Q: The target is a GLPGLI family protein from Flavobacterium: MKKIFNILIVLMLFFYEKGYSQQLVQNINEIHRLKDYEGLFVNKPLKDLLKEIKPQIKTVIGFNDYPGFFNFRFTTLEQQRLRQGSVQDRVSLYVTIKEQFNWNWEERPKGKEVIWTNEDVVKYGNLTVVKIEVVTKK

The starting nanobody, numbered sequentially along its chain, is: QVQLVESGGGLVQAGDSLRLSCAASGRLIGIDYLGWFRQAPGKERERVASIELATRETDYADSVKGRFTISRDNAKRTLYLQMNTLKPEDTAVYYCAAATLDRWSYWGQGTQVTVSS

A model of the two together, with the target as the first chain:
Amino acid sequence: MKKIFNILIVLMLFFYEKGYSQQLVQNINEIHRLKDYEGLFVNKPLKDLLKEIKPQIKTVIGFNDYPGFFNFRFTTLEQQRLRQGSVQDRVSLYVTIKEQFNWNWEERPKGKEVIWTNEDVVKYGNLTVVKIEVVTKK
Amino acid sequence: QVQLVESGGGLVQAGDSLRLSCAASGRLIGIDYLGWFRQAPGKERERVASIELATRETDYADSVKGRFTISRDNAKRTLYLQMNTLKPEDTAVYYCAAATLDRWSYWGQGTQVTVSS
Repeated sequence: MKKIFNILIVLMLFFYEKGYSQQLVQNINEIHRLKDYEGLFVNKPLKDLLKEIKPQIKTVIGFNDYPGFFNFRFTTLEQQRLRQGSVQDRVSLYVTIKEQFNWNWEERPKGKEVIWTNEDVVKYGNLTVVKIEVVTKK
Repeated sequence: QVQLVESGGGLVQAGDSLRLSCAASGRLIGIDYLGWFRQAPGKERERVASIELATRETDYADSVKGRFTISRDNAKRTLYLQMNTLKPEDTAVYYCAAATLDRWSYWGQGTQVTVSS
């Protein structure tokens, strides 16, 4: 009874915030909320998950694993290689996808290989979320 | 959690080639690099080669450039180190490793490579 009540309260607060156009994640240190409320996103389109993220996604990499997944980060590749950016900004959001998809570095737009574009929303945004994992600092 | 198991080590003569394999089990969540390290007796462990998973860019220690090649099977969880023109100085225990952004956190048990003159 109390667990069901708490779940309902969380869902009600989520819908209340959506009514005020408030995204679930307002800053990078709140990325864990996507995992905490994973049930709101599983079996739903990737684009609906990404719409809840206010901080700018600065890199995206797709992995043709089985099952495949995306890694979303809030630092540039240069910052990652140089270990720049604050520790809290070095969070990685991993989203596992139900459908098989194709991600190939050589086919990415030159100069935008890791940039999440409007074309990517069309191509990948309707893919089905299966699992969310958040990896924070070292 | 990723687990790494090396194979392919052995005793060879100078000038020979040898190919090391590293089987990775588990998912590569949180992993940015895969690599090969080696440790000769009485020496510190050193990085031999690495590959960045996101871009497939490789990097090599100066002592092995042009002789060793790191590669990864795109469809498999296997990392390779092709070692050509082996020298006695290459004698060491070779370790497969996986890194987060900050450090090399996952290690195999190692495989011995011995190069006789």

A: Every structure and binding effect here is computed rather than measured.

Q: Does Glu52Asp+Asp102Leu improve on the starting design?

A: No, predicted binding declines, so the start remains the incumbent. Binder Glu52 forms a salt bridge with target Arg81, while binder Asp102 pairs with target Arg90 and makes a backbone hydrogen bond to target Arg83. The variant cannot be placed reliably, but shortening one acid and removing the other may disrupt these pairings.

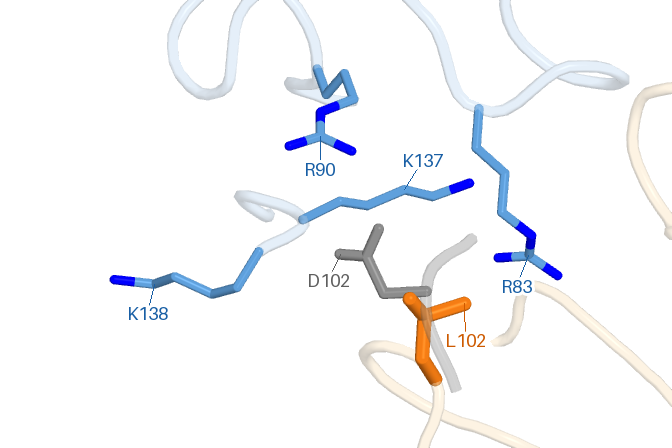
Asp102Leu near target Arg83 and Arg90, with the old side chain gray, the new one orange and target residues blue. Throughout, dashed lines are the polar contacts of just the one model drawn; a bond that most other predictions lack is treated as absent in the text.

Q: Is Leu28Ser+Glu57Asp worth pursuing?

A: Yes, it is predicted to bind better and becomes the incumbent. In CDR1, Leu28 has no stable contact, whereas serine lies against target Phe63 and Phe69 and hydrogen-bonds to target Asp65 through both backbone and side chain. In CDR2, Asp57 keeps the salt bridge to target Arg81. The new hydrogen bonds may help, though two residues change and contacts also shift elsewhere.

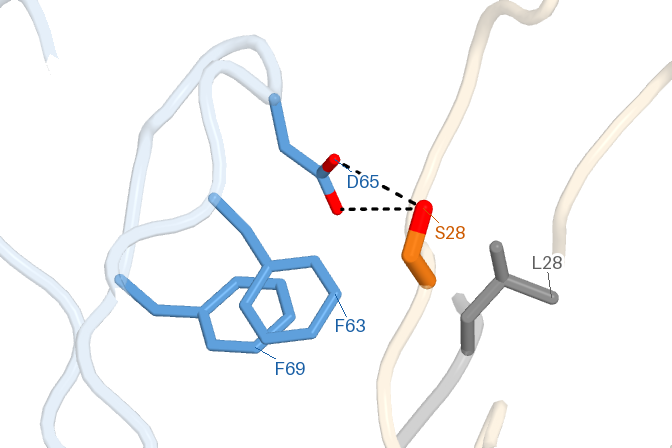
Leu28Ser beside target Phe63, Asp65 and Phe69.

Q: Does Ala54Arg+Asp57Gln bind more tightly than the incumbent?

A: No, modelled binding is weaker. Binder Ala54 only grazes the target. Arginine there hydrogen-bonds to target Thr59 and Gln80 but brings its positive charge close to target Arg73, while binder Gln57 gives up the bridge to target Arg81. Either electrostatic cost could outweigh the added bonds.

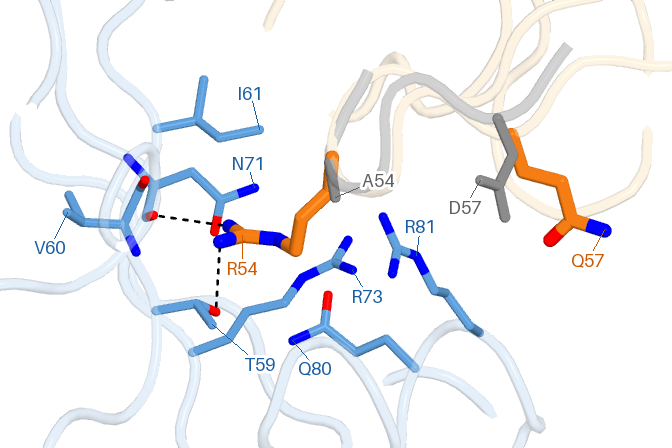
Ala54Arg+Asp57Gln with target Thr59, Arg73, Gln80 and Arg81.

Q: Does Arg27Met+Asp32Asn improve binding?

A: No, predicted binding falls sharply, with no dependable pose. Binder Arg27 pairs with target Glu133, despite sitting near target Lys131, and binder Asp32 bridges target Arg73 and Lys137. Neutralizing both probably sacrifices more attraction than it relieves repulsion.

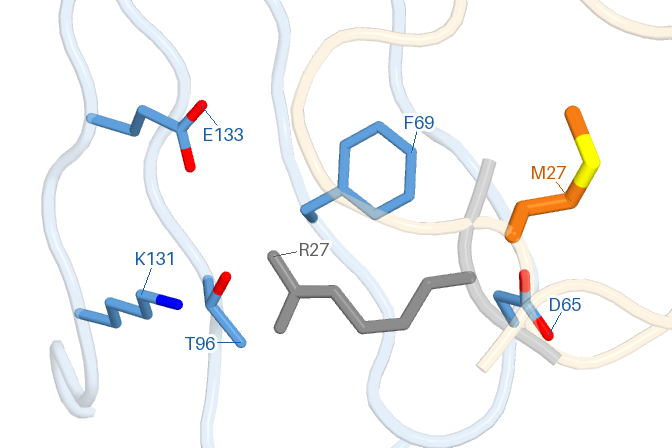
Arg27Met near target Lys131 and Glu133.

Q: Is Ser28Leu+Arg56Gly a step worth taking?

A: No, it is expected to bind far worse. Binder Leu28 touches target Phe69 but loses target Phe63 and the hydrogen bonds to Asp65. Binder Gly56 loses arginine's packing against target Trp105 and its bridge to target Glu106. This step cannot separate the two losses.

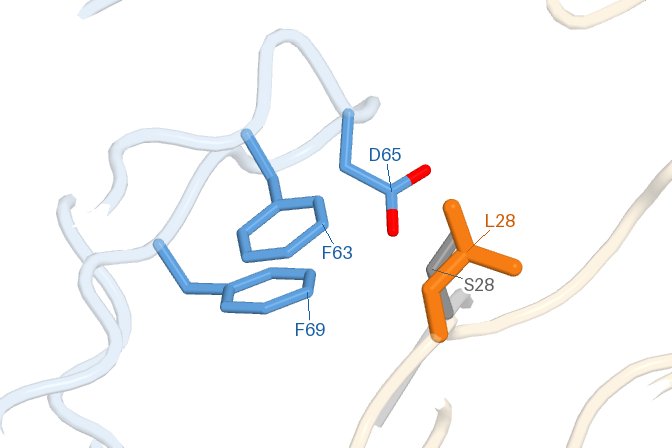
Ser28Leu beside target Phe63, Asp65 and Phe69.

Q: Does Leu53Ala+Arg56Ser tighten binding?

A: No, computed binding is much weaker, and the binder's placement is uncertain. In the incumbent, Leu53 rests on target Phe63, and Arg56 engages target Trp105 and Glu106. Two smaller side chains may leave those aromatic rings less covered.

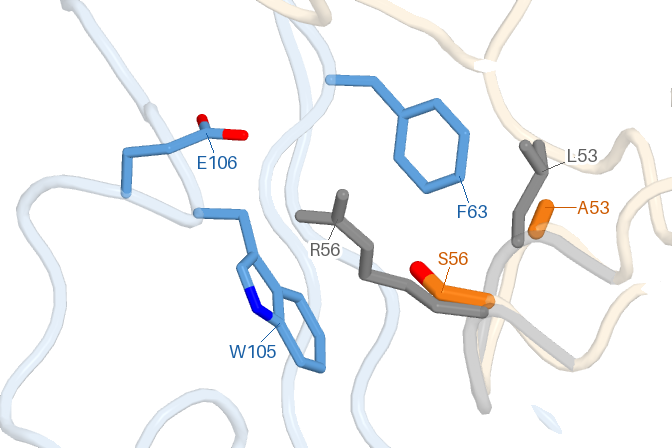
Leu53Ala+Arg56Ser laid onto the incumbent's pose, with target Phe63, Trp105 and Glu106.

Q: Does Gly30Ser alone improve binding?

A: No, predicted binding declines steeply. The backbone of binder Gly30 hydrogen-bonds to target Tyr94. No trustworthy pose emerges for serine, but a side chain may crowd this close approach or disfavor a loop shape that glycine allows.

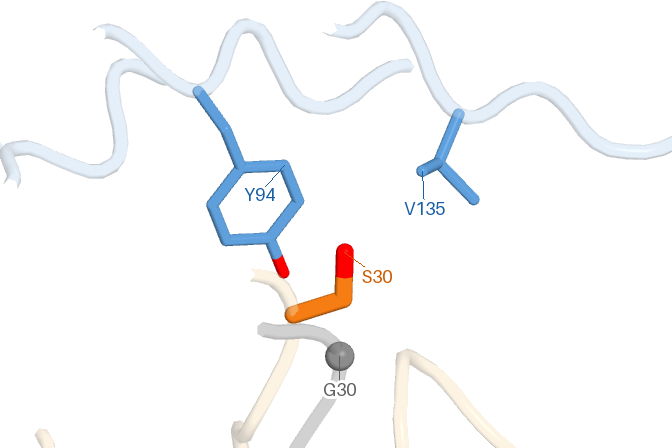
Gly30Ser near target Tyr94 and Val135.

Q: Is Ile29Asp+Arg56Gly worth pursuing?

A: No, it is modelled to bind far worse, without a clear binding position. Binder Ile29 lies against target Phe69, Tyr94 and Glu133, so aspartate would put a negative charge beside two rings and another acid. That looks unfavorable, though binder Arg56, which contacts target Trp105 and Glu106, also goes.

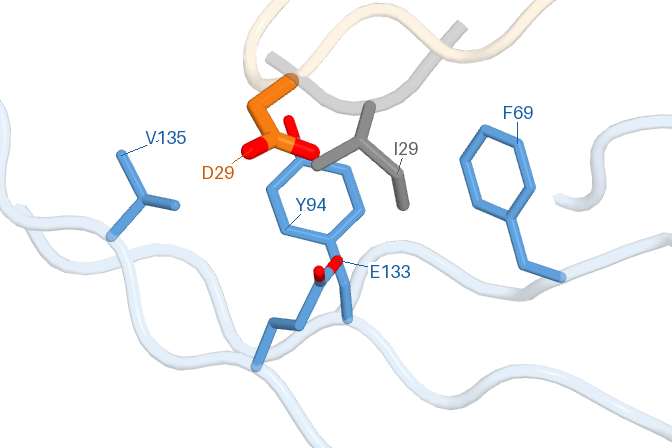
Ile29Asp among target Phe69, Tyr94 and Glu133.

Q: Does Gly26Phe bind more tightly?

A: No, predicted binding is far weaker. Binder Gly26 only brushes target Asp65, and the variant has no reliable pose, so the contacts do not explain the loss. The loop may need glycine's small size or flexibility.

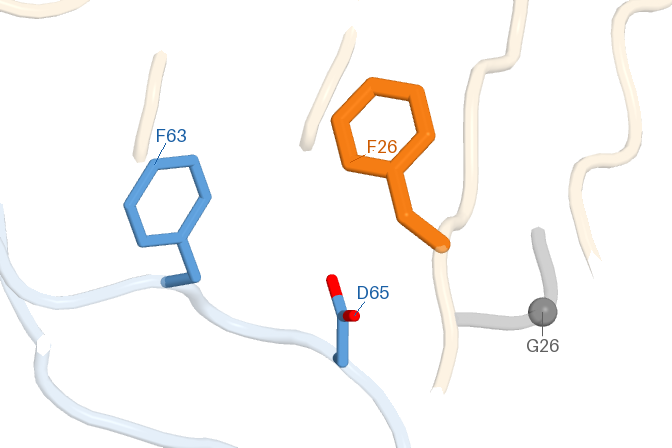
Gly26Phe laid onto the incumbent's pose, near target Phe63 and Asp65.

Q: Does Thr55Leu+Arg56Gly improve on the incumbent?

A: Yes, computed binding improves, and both mutations carry forward. Binder Thr55 contacts target Leu77 and Arg81, whereas leucine reaches target Leu77, Trp105 and Glu113. Binder Ala54 also settles against target Leu77. Binder Gly56 just skims target Trp105 and loses the bridge to target Glu106, so that pairing is dispensable here. Better hydrophobic packing plausibly compensates, although neither mutation is isolated.

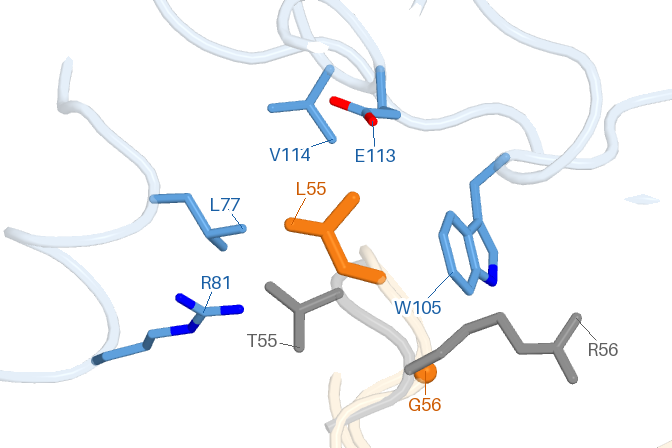
Thr55Leu+Arg56Gly, with the old binder laid onto the new pose, near target Leu77, Trp105 and Glu113.

Q: Is Ser28Leu worth pursuing by itself?

A: No, it is predicted to bind far worse. Leucine keeps contact with target Phe63 but loses target Phe69 and the hydrogen bonds to Asp65. Farther away, binder Asp102 loses its bridge to target Lys137. This isolates the value of serine, whose small polar side chain probably anchors CDR1.

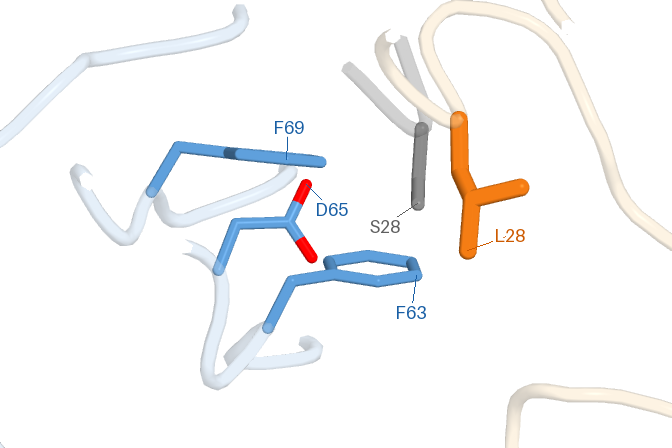
Ser28Leu with target Phe63, Asp65 and Phe69.

Q: Does Ala54Arg alone bind more tightly?

A: No, modelled binding is much weaker, with no settled pose. Binder Ala54 now fits against target Ile61 and Leu77. A long, positive side chain probably suits neither that hydrophobic spot nor nearby target Arg73, even with binder Asp57 retained.

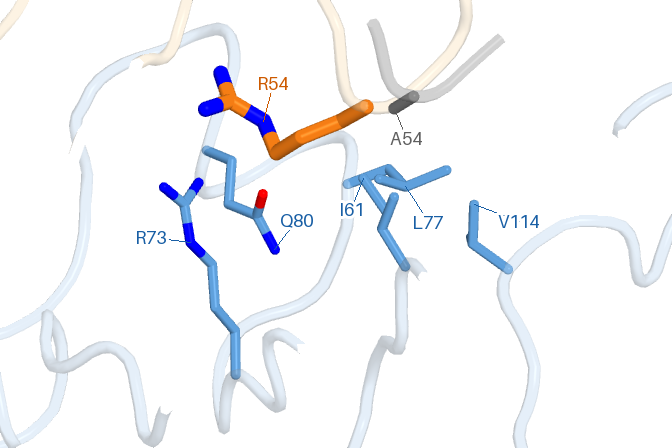
Ala54Arg near target Ile61, Arg73 and Leu77.

Q: Does Glu52Leu+Asp57Gly improve binding?

A: No, predicted binding drops a long way. Both binder acids form salt bridges with target Arg81. The variant's placement is unresolved, but neither replacement can balance that arginine's charge, which may explain the decline.

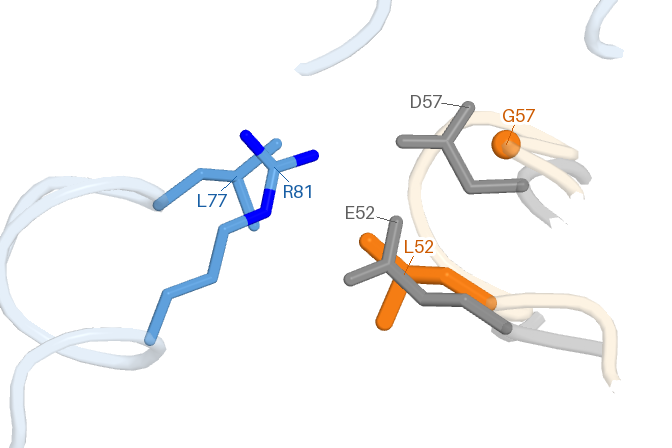
Glu52Leu+Asp57Gly beside target Leu77 and Arg81.

Q: Is Leu55Gly a useful step?

A: No, it is expected to bind far worse and cannot be positioned with confidence. Glycine removes the side chain lying against target Leu77, Trp105 and Glu113. Lost packing is a likely cause, and a glycine next to binder Gly56 may also loosen CDR2.

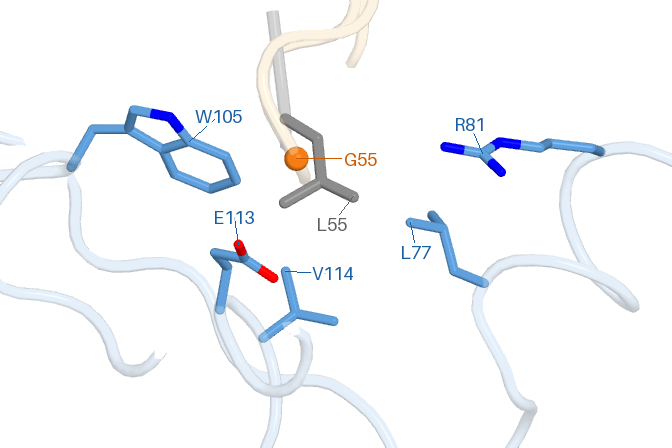
Leu55Gly near target Leu77, Trp105 and Glu113.

Q: Does Thr100Asp bind more tightly than the incumbent?

A: Yes, it is predicted to bind more tightly and is kept. In CDR3, Thr100 has no lasting target contact, whereas aspartate forms a salt bridge with target Lys137. Binder Asp102 loses its packing against that lysine, as binder Arg77 does against target Asp65, but both retain their salt bridges. An unused position seems to gain a complementary charge at little cost.

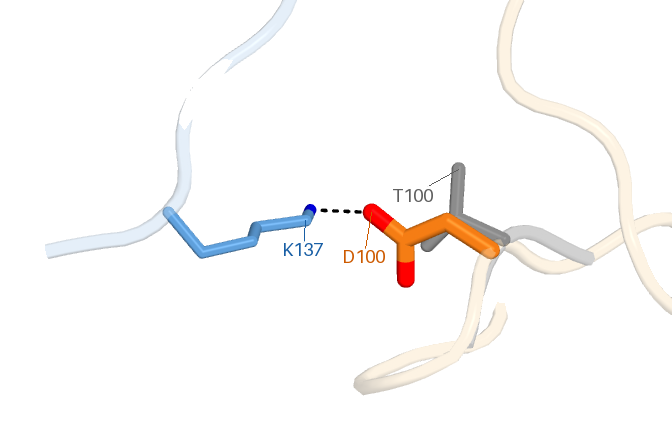
Thr100Asp beside target Lys137.

Q: Does Gly30Phe+Asp102Ile improve binding?

A: No, computed binding declines greatly, leaving no credible pose. A ring at binder position 30 may obstruct the backbone's approach to target Tyr94, while isoleucine cannot reproduce binder Asp102's bridges to target Arg83 and Lys137. Either or both could be responsible.

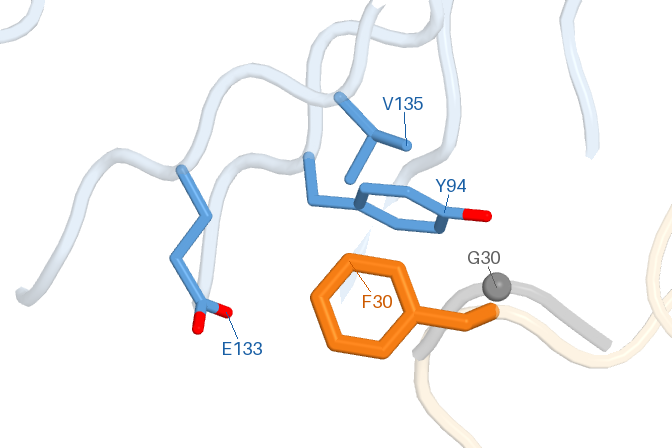
Gly30Phe near target Tyr94, Glu133 and Val135.

Q: Which design is best overall?

A: The one carrying Leu28Ser+Thr55Leu+Arg56Gly+Glu57Asp+Thr100Asp, which has a confidently modelled interface and is predicted to bind far better than the start. Its sequence is: QVQLVESGGGLVQAGDSLRLSCAASGRSIGIDYLGWFRQAPGKERERVASIELALGDTDYADSVKGRFTISRDNAKRTLYLQMNTLKPEDTAVYYCAAADLDRWSYWGQGTQVTVSS

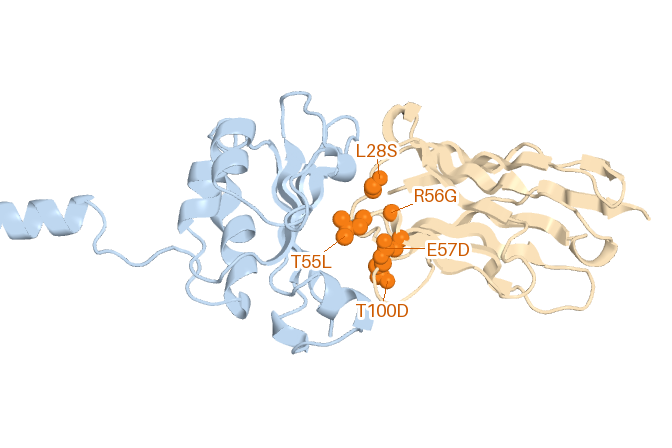
The whole final complex, with the target pale blue, the binder pale orange and side chains that differ from the start as orange spheres.

Q: What does this target want from a binder?

A: The predictions favor a closely fitting CDR1, with serine at 28 to hydrogen-bond to target Asp65, hydrophobic Ile29 against target Phe69 and Tyr94, and glycine at 26 and 30. In CDR2, they favor small Ala54 against target Ile61 and Leu77, beside the larger, hydrophobic Leu55, which reaches target Trp105.

They also favor acids facing the target's basic residues: binder Asp32 for target Arg73, binder Glu52 and Asp57 for target Arg81, binder Asp100 for target Lys137, and binder Asp102 for target Arg83 and Lys137. Binder Arg27 supplies the opposite pairing with target Glu133. Except for Asp100, support for these charges comes from paired mutations, so their individual worth is uncertain.

On these predictions, avoid replacing the CDR1 glycines, putting leucine at 28 or arginine at 54, stripping the side chain from 55, and probably charging position 29 or neutralizing the interface acids.